A helical surface that mixes exposed hydrocarbon with many charged groups poses a double problem for a binder: nonpolar side chains must be covered without stranding polar ones away from water. The target here, a coiled-coil protein from Legionella or possibly one domain of it, offered such a surface.

The target sequence was: MSQLRELEQCMSSLDSMVVKSRIDCSNMQQLKLFLAELGFLQKAYEAEDFIEDHIKNIRDQIPEVIAEFEEADPKELEAIFNEFLSCIEEIEKERSPSPRRPG

The starting design, a 73-residue minibinder that met the target mainly through its first and third helices, was: SRIKKFLIDMIDYVIYLAESLSEDKREKYREIIEEAEEIKEYVLSLENISYEEMREIMSSLFSLLDRIREILQ

A model of the two together, with the target as the first chain:
Amino acid sequence: MSQLRELEQCMSSLDSMVVKSRIDCSNMQQLKLFLAELGFLQKAYEAEDFIEDHIKNIRDQIPEVIAEFEEADPKELEAIFNEFLSCIEEIEKERSPSPRRPG
Amino acid sequence: SRIKKFLIDMIDYVIYLAESLSEDKREKYREIIEEAEEIKEYVLSLENISYEEMREIMSSLFSLLDRIREILQ
């Protein structure tokens, strides 16, 4: 049961970050606290981790996901997933200033 | 399952993108978020995800990304 308390503490830390990225509203603050206890801020916490390395995490899963479709064309699935990630990268670039040049 | 987790991660990222872009154009992104959540519930309802279902889901996600890009322009 201490896992639930640790989760609540993590959600409190993430709550301030979620509030900063959203509309500042006292009624919404109460809704966010309720959703946090139902796991919504846990999902936002996982999304923070996901945000920092999200494309890499998805890309790393591609080979294992393709392997589960033994009867599928693996090159077609690989192309579909890589195109999806490429679209995401384009969207991220359009909303961010020029990032550091990769090495 | 691994396939479900993979799809949920992609859908959650689409939701994150729409939410992170939303302040000025909240209503347009809200429709995209609602559709992404519907796709997510569909994925969660499936026991085994067939190749055809995977392609359908990806086509829907591409459509959402295209709409995000159009709004961003």
């Amino acid at each position: 049961m201490s896992q639930l308390r640790e989760l609540e503490q993590c959600m409190s830390s993430l709550d301030s970050m979620v509030v900063k990225s959203r509309i500042d509203c006292s009624n919404m603050q109460q809704l966010k606290l309720f959703l946090a206890e139902l796991g919504f801020l846990q999902k936002a916490y996982e999304a923070e981790d996901f945000i920092e390395d999200h494309i890499k995490n998805i890309r790393d899963q591609i080979p294992e996901v393709i392997a589960e479709f033994e009867e599928a064309d693996p090159k077609e699935l690989e192309a579909i997933f890589n195109e999806f990630l490429s679209c995401i990268e384009e969207i991220e670039k359009e909303r961010s200033p020029s990032p550091r040049r990769p090495g | 399952s691994r396939i479900k987790k993979f799809l949920i991660d992609m859908i959650d990222y689409v939701i994150y993108l729409a939410e992170s872009l939303s302040e000025d154009k909240r209503e347009k992104y809200r429709e995209i978020i609602e559709e992404a959540e519907e796709i997510k519930e569909y994925v969660l309802s499936l026991e085994n995800i067939s190749y055809e279902e995977m392609r359908e889901i990806m086509s829907s996600l591409f459509s959402l990304l295209d709409r995000i890009r159009e709004i961003l322009q």

All structures and outcomes here came from computer prediction, and none from laboratory measurement. Each variant was made from the best design so far, the incumbent, and compared with it.

The first variant was F6V/Y51F. Binder Phe6 had lain among target Ile58, Gln61, Ile62, Val65 and Phe81, while Tyr51 had touched target Phe69, Ala72 and Leu77 and hydrogen-bonded to Glu76. The predicted effect was strongly negative, and the starting design stayed. No reliable complex emerged. Valine may have been too short to fill the hydrophobic patch, although the tyrosine hydroxyl was lost at the same time.

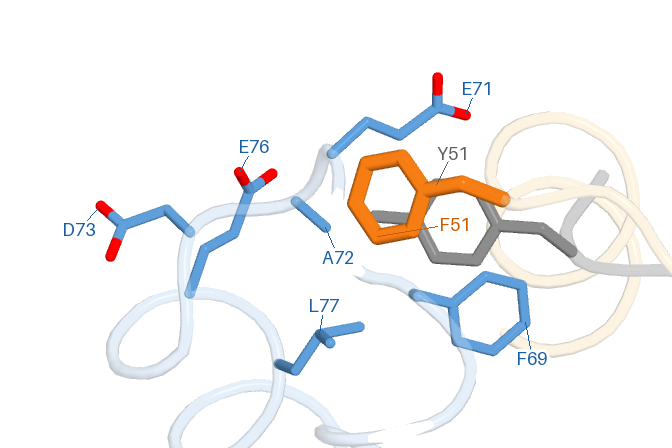
Y51F beside target Phe69, Ala72, Glu76 and Leu77, with the old side chain in gray, the new one in orange and target residues in blue. In every panel, a dashed line is a polar contact in that particular model; some don't hold up in repeat predictions, and the text doesn't count them.

In R2N/E53V, binder Arg2 had formed salt bridges with target Glu64 and Glu68, whereas Glu53 had no persistent partner on the target. The variant scored above the starting design and became the incumbent. Asn2 made side-chain and backbone hydrogen bonds with target Glu68, and binder Asp9 gained a backbone hydrogen bond with target His54. A compact polar residue may have seated the start of the helix better, but Val53, though still out of contact, could have contributed indirectly.

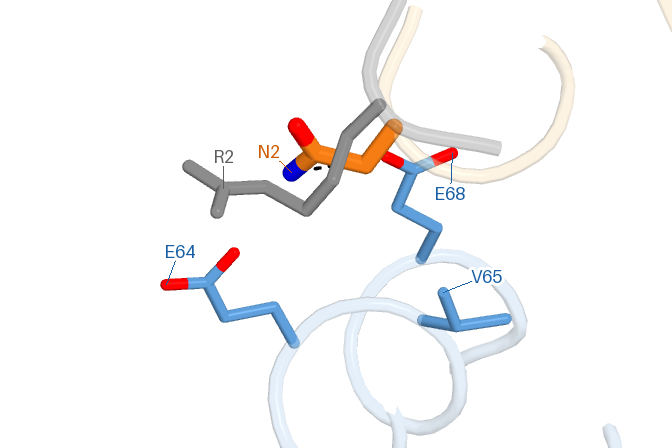
R2N with target Glu64, Val65 and Glu68.

K5N altered a binder lysine that only grazed target Gln61. Predicted affinity was essentially unchanged, and the substitution was not kept. Asparagine grazed the same residue, as suited a peripheral position.

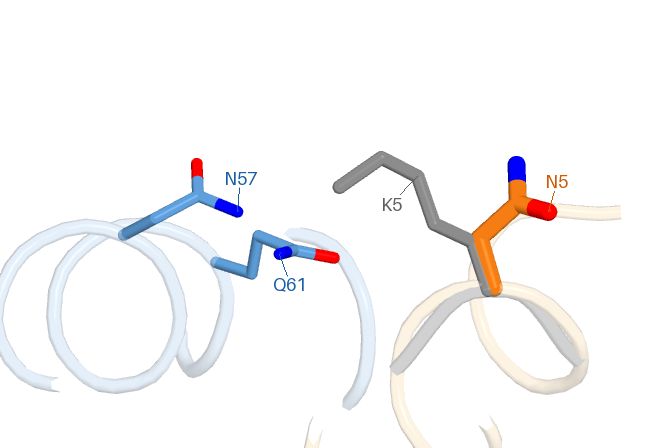
K5N near target Asn57 and Gln61.

S20K/I49L replaced binder Ser20, which hydrogen-bonded to target Arg95, and Ile49, a loop residue in faint contact with target Phe69. By the model, this variant was far less likely to bind, and it was discarded. It could not be placed on the target with confidence. A long, positive lysine might have crowded or repelled Arg95, but the loop substitution could not be excluded as a cause.

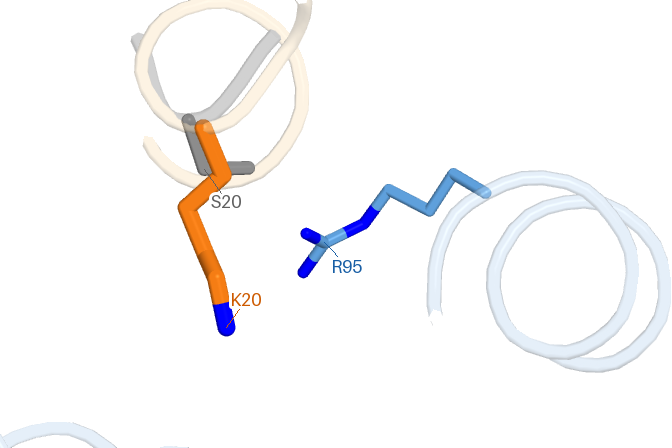
S20K near target Arg95, with the variant laid onto the earlier design's pose.

F6M/R69K changed the binder phenylalanine in the patch around target Ile58, Ile62 and Phe81, together with an arginine that formed a salt bridge to target Glu90. Predicted affinity rose, and both substitutions were carried forward. Met6 kept the ring's partners and added a backbone hydrogen bond with target Gln61. Lys69 preserved the salt bridge and lay against target Ile91, while binder Asn2 came to rest on target Glu64 and Val65. Methionine, longer than valine and more pliable than phenylalanine, plausibly let the helix settle closer, though its share of the gain was not isolated.

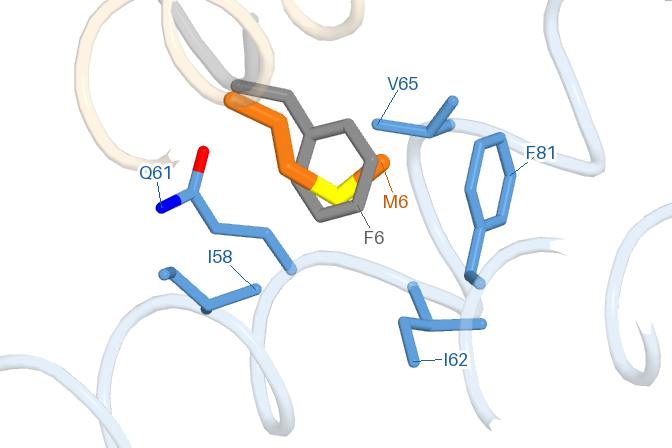
F6M among target Ile58, Gln61, Ile62, Val65 and Phe81.

Next came D9N/Y51F. Binder Asp9 had lain against target His54 and Ile58, with side-chain hydrogen bonds to Asn57 and Gln61, and Tyr51 had bonded to target Glu76. The variant scored below the incumbent and was dropped. Asn9 lost the bond to Asn57, Phe51 kept its packing but could not bond to Glu76, and Met6 lost its backbone bond. A new bond from binder Tyr16 to target Arg95 evidently did not compensate. Since Phe51 allowed a defined complex here, Val6 became the likelier cause of the first variant's collapse.

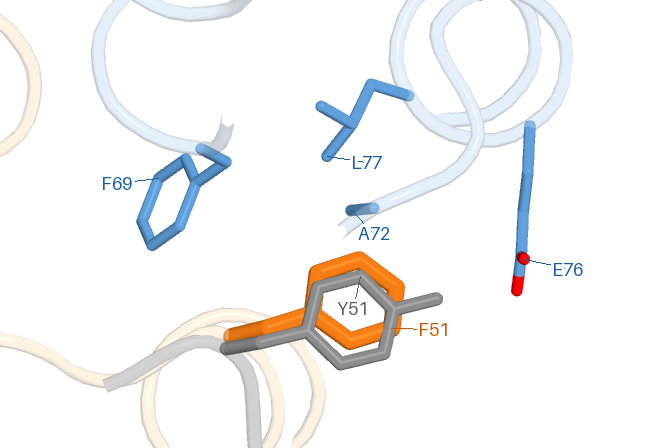
Y51F with target Phe69, Ala72, Glu76 and Leu77.

L17Q/K69V involved two binder residues that touched target Ile91, the lysine also pairing with Glu90. The predicted effect was negative, so the incumbent stood. Gln17 instead hydrogen-bonded to target Arg95, and Val69 kept only the nonpolar contact. Binder Val14 also left target Phe84, and other contacts along the first helix loosened. A polar amide was probably a poor replacement for leucine's cover of Ile91, although the lost salt bridge might also have mattered.

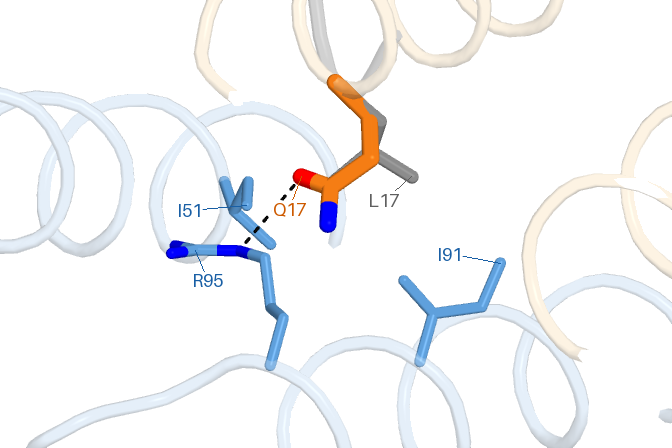
L17Q with target Ile51, Ile91 and Arg95, the old binder laid onto the new pose.

In I3L/F62Y, binder Ile3 had touched target Val65 and Phe69 and made a backbone hydrogen bond with Glu68, while Phe62 had rested on target Glu83, Phe84 and Cys87. Predicted affinity fell, and neither change was retained. Leu3 kept its packing but lost the backbone bond, and neighboring Asn2 withdrew from target Glu64 and Val65. Tyr62 bonded to the backbone of target Ile80 but left Cys87. The loosened start of the first helix offered one plausible explanation.

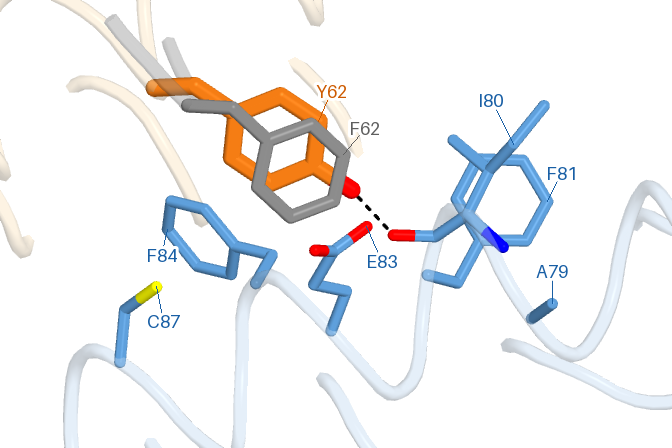
F62Y with target Ile80, Glu83, Phe84 and Cys87.

N2S/D9S shortened binder Asn2, which bonded to target Glu68, and Asp9, which bonded to target His54, Asn57 and Gln61. The model judged the variant less likely to bind, and it was set aside. Ser2 still hydrogen-bonded to Glu68 and added a bond to Glu64, though it left Val65. Ser9 kept its packing but none of its hydrogen bonds, which made position 9 the more probable source of the decline.

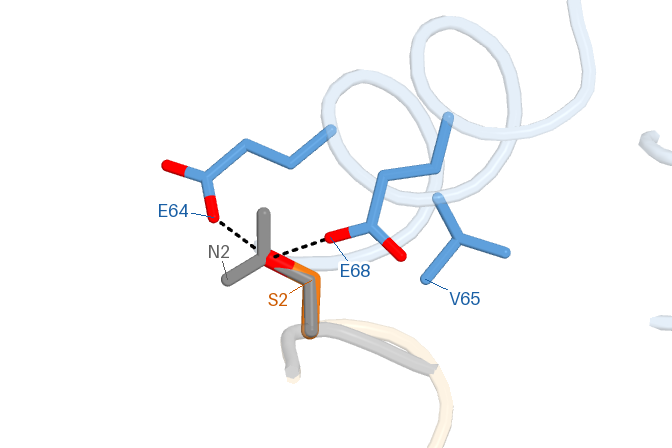
N2S with target Glu64, Val65 and Glu68.

Y13L replaced a binder tyrosine that touched target His54, Ile55 and Ile88 and hydrogen-bonded to Glu92. The predicted effect was positive, and this variant became the incumbent. Leu13 lay against target Ile51, His54 and Ile88. The Glu92 bond disappeared, as did a hydrogen bond from binder Ser20 to target Arg95. Because the substitution came alone, the gain belonged to it, suggesting that a compact aliphatic fit among the isoleucines was worth more than those polar links.

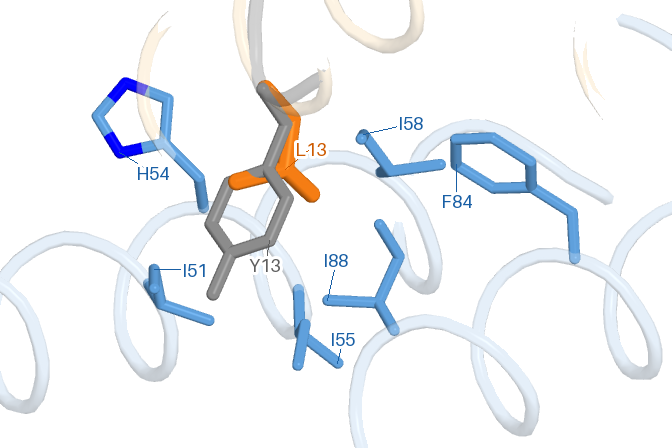
Y13L among target Ile51, His54, Ile55 and Ile88, the old binder laid onto the new pose.

For Y16L/L65I, binder Tyr16 had covered target Ala47, Phe50 and Ile51, and Leu65 had covered target Phe84, Ile88 and Ile91. The variant scored about level with the incumbent, which was kept. Leu16 gave up Ala47, and Ile65 exchanged Ile91 for Cys87. Binder Leu17 gained target Ile88 while Phe62 lost Cys87, so the nonpolar contact appeared merely to have been redistributed.

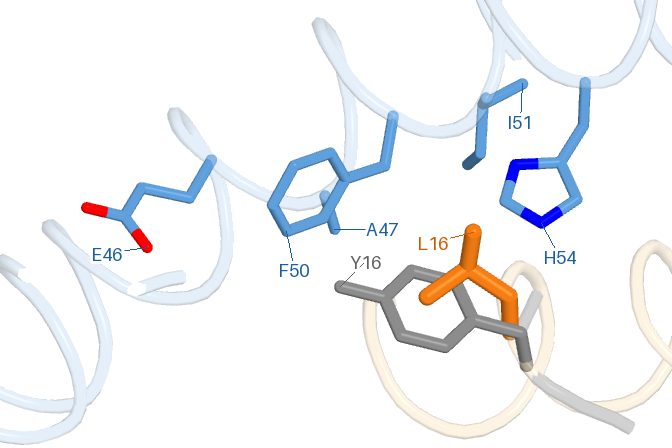
Y16L beside target Ala47, Phe50 and Ile51.

S1K/S20E changed binder Ser1, which brushed target Glu68, and Ser20, which now made a backbone hydrogen bond with target Arg95. Predicted affinity fell, and the variant was rejected. Despite their complementary charges, Lys1 and Glu20 only skimmed those residues, and binder Asn2 lost target Val65. With both lysine and glutamate appearing in poorer variants, position 20 may have needed a small residue more than a particular charge, though neither was tested alone.

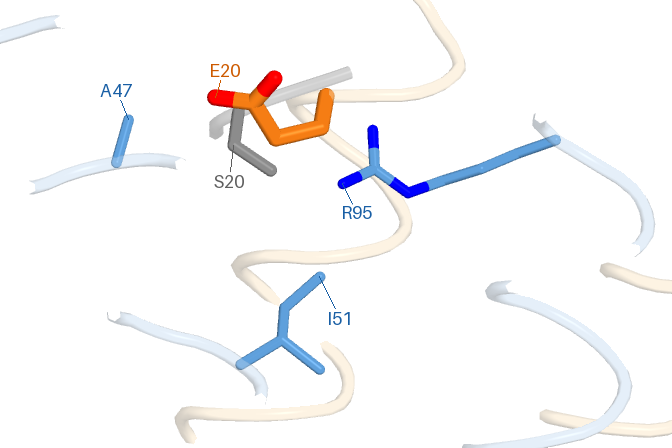
S20E near target Ala47, Ile51 and Arg95.

In L13R/F62M, binder Leu13 had sat among target Ile51, His54 and Ile88, and Phe62 against target Glu83, Phe84 and Cys87. This pair scored below the incumbent and went no further. Both new residues kept those partners, and Arg13 added a salt bridge to target Glu92. However, binder Met6 and Asp9 lost hydrogen bonds, and Tyr16 left target Phe50. As with tyrosine, reaching Glu92 with a long side chain may have compromised the helix's fit; losing the ring at position 62 was another possible cost.

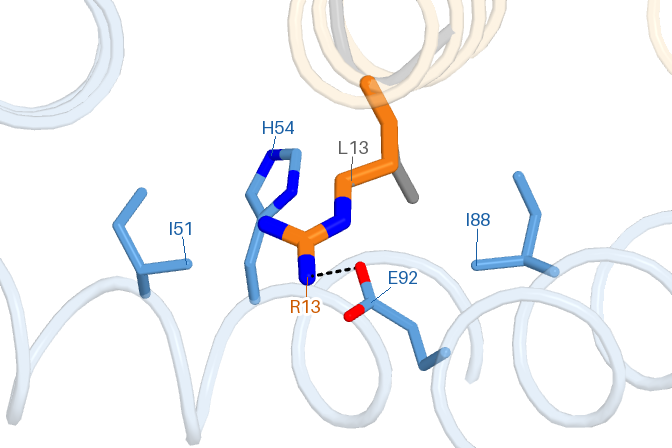
L13R with target Ile51, His54, Ile88 and Glu92, the old binder laid onto the new pose.

L17A/K69G trimmed the binder leucine and lysine that lay on target Ile91, the latter also paired with Glu90. The result was less likely to bind, by the model, and was not adopted. Ala17 made only glancing contacts, Gly69 made no lasting ones, and binder Asp9 lost its bond to target Asn57. Uncovering Ile91 was the likely penalty, perhaps compounded by glycine's tendency to destabilize helices.

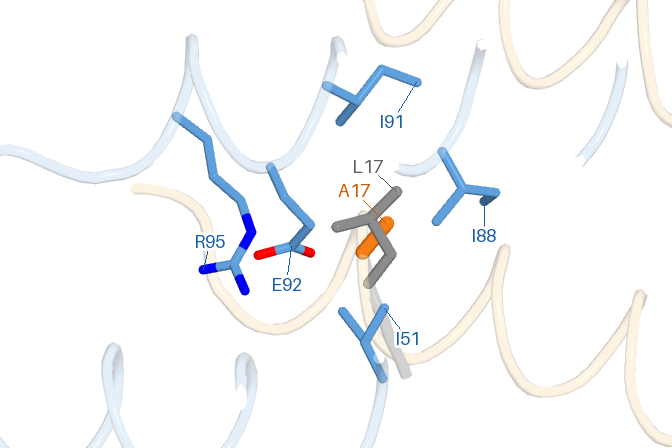
L17A near target Ile51, Ile88, Ile91, Glu92 and Arg95.

L17M/E23N altered binder Leu17, on target Ile91, and the loop residue Glu23, which formed a salt bridge with target Lys43. The predicted effect was neutral, leaving the incumbent in place. Met17 spanned target Ile51, Ile88 and Ile91, Asn23 touched target Phe40, and Ser20 regained a hydrogen bond to Arg95. Position 17 thus seemed to accept another sizable nonpolar residue, whose wider reach may have offset the lost salt bridge.

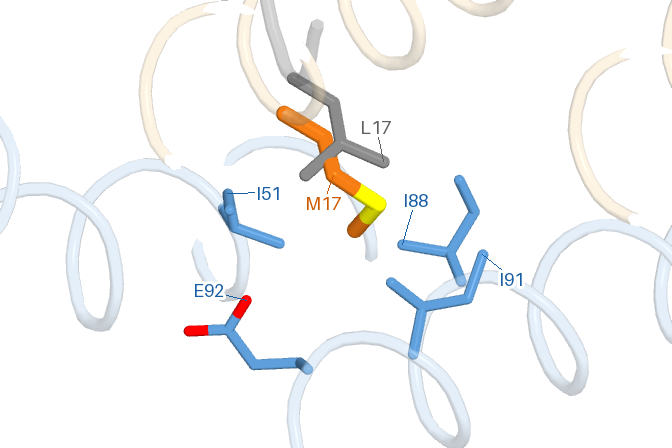
L17M among target Ile51, Ile88, Ile91 and Glu92.

In F62Y/K69F, binder Phe62 had lain on target Glu83, Phe84 and Cys87, and Lys69 on target Glu90 and Ile91. Predicted affinity held about steady, and the pair was not taken up. Tyr62 kept the packing and bonded to the backbone of target Ile80 and Phe84, while Phe69 lost the salt bridge but touched target Ile91 and Glu94. Unless the two effects canceled, this suggested that the salt bridge was replaceable and that Leu3 had been the greater liability in I3L/F62Y.

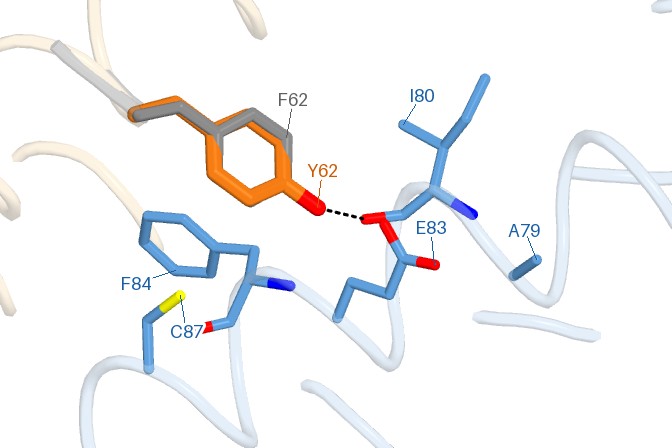
F62Y with target Ile80, Glu83, Phe84 and Cys87.

R55N replaced a binder arginine that formed a salt bridge with target Glu76 and lay against Ile80. The variant scored much like the incumbent, which remained. Asn55 only brushed Ile80, and binder Tyr16 lost target Ala47. The ion pair apparently contributed little, perhaps because water competed well for both charges.

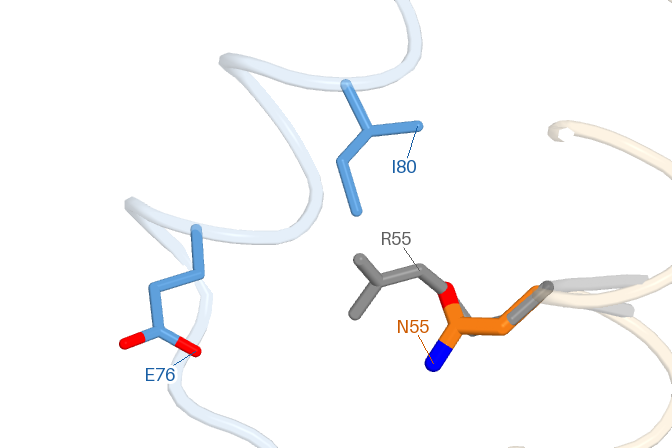
R55N near target Glu76 and Ile80.

The best design overall therefore carried R2N/F6M/Y13L/E53V/R69K. It scored far above the starting design, and its interface was predicted with confidence.

Its sequence was: SNIKKMLIDMIDLVIYLAESLSEDKREKYREIIEEAEEIKEYVLSLENISYEVMREIMSSLFSLLDRIKEILQ

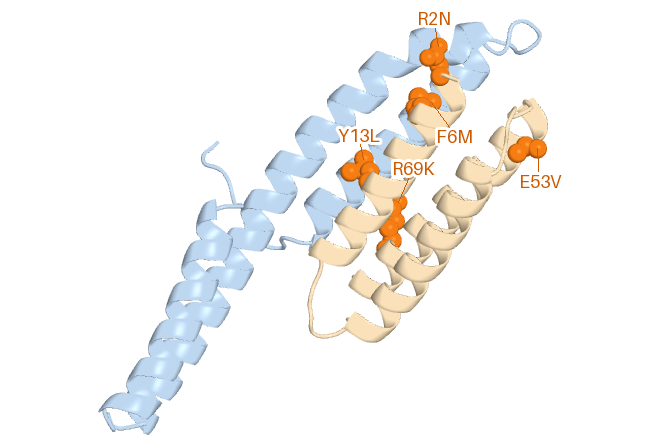
The whole final complex, with the target in pale blue, the binder in pale orange and side chains that differ from the start as orange spheres.

The predictions favored continuous nonpolar cover of the target's hydrophobic stripe. On the binder's first helix, that meant Ile3 against target Val65 and Phe69, a long, flexible Met6 against target Ile58, Ile62 and Phe81, a compact Leu13 against target Ile51 and Ile88, and leucine or methionine at position 17 against target Ile91. Binder Met10, Val14, Met54, Met58 and Leu61 covered target Phe81 and Phe84 between them, though they were never varied. Near them, the model accepted an aromatic ring at binder position 62 and leucine or isoleucine at 65.

At the margins, the preferred binder residues were Asn2 beside target Glu68, Asp9 beside target Asn57 and Gln61, a small Ser20 beside target Arg95, and Tyr51 over target Phe69 and Leu77. Salt bridges seemed secondary: those from binder positions 2, 23, 55 and 69 were each given up in some variant with no net predicted loss. The predictions argued against shrinking position 6 to valine, making position 17 small or polar, placing a long charged residue at 20, or reaching for target Glu92 from position 13. Most of these cautions rested on paired substitutions, so the clearest single lesson was the preference for leucine over tyrosine at binder position 13.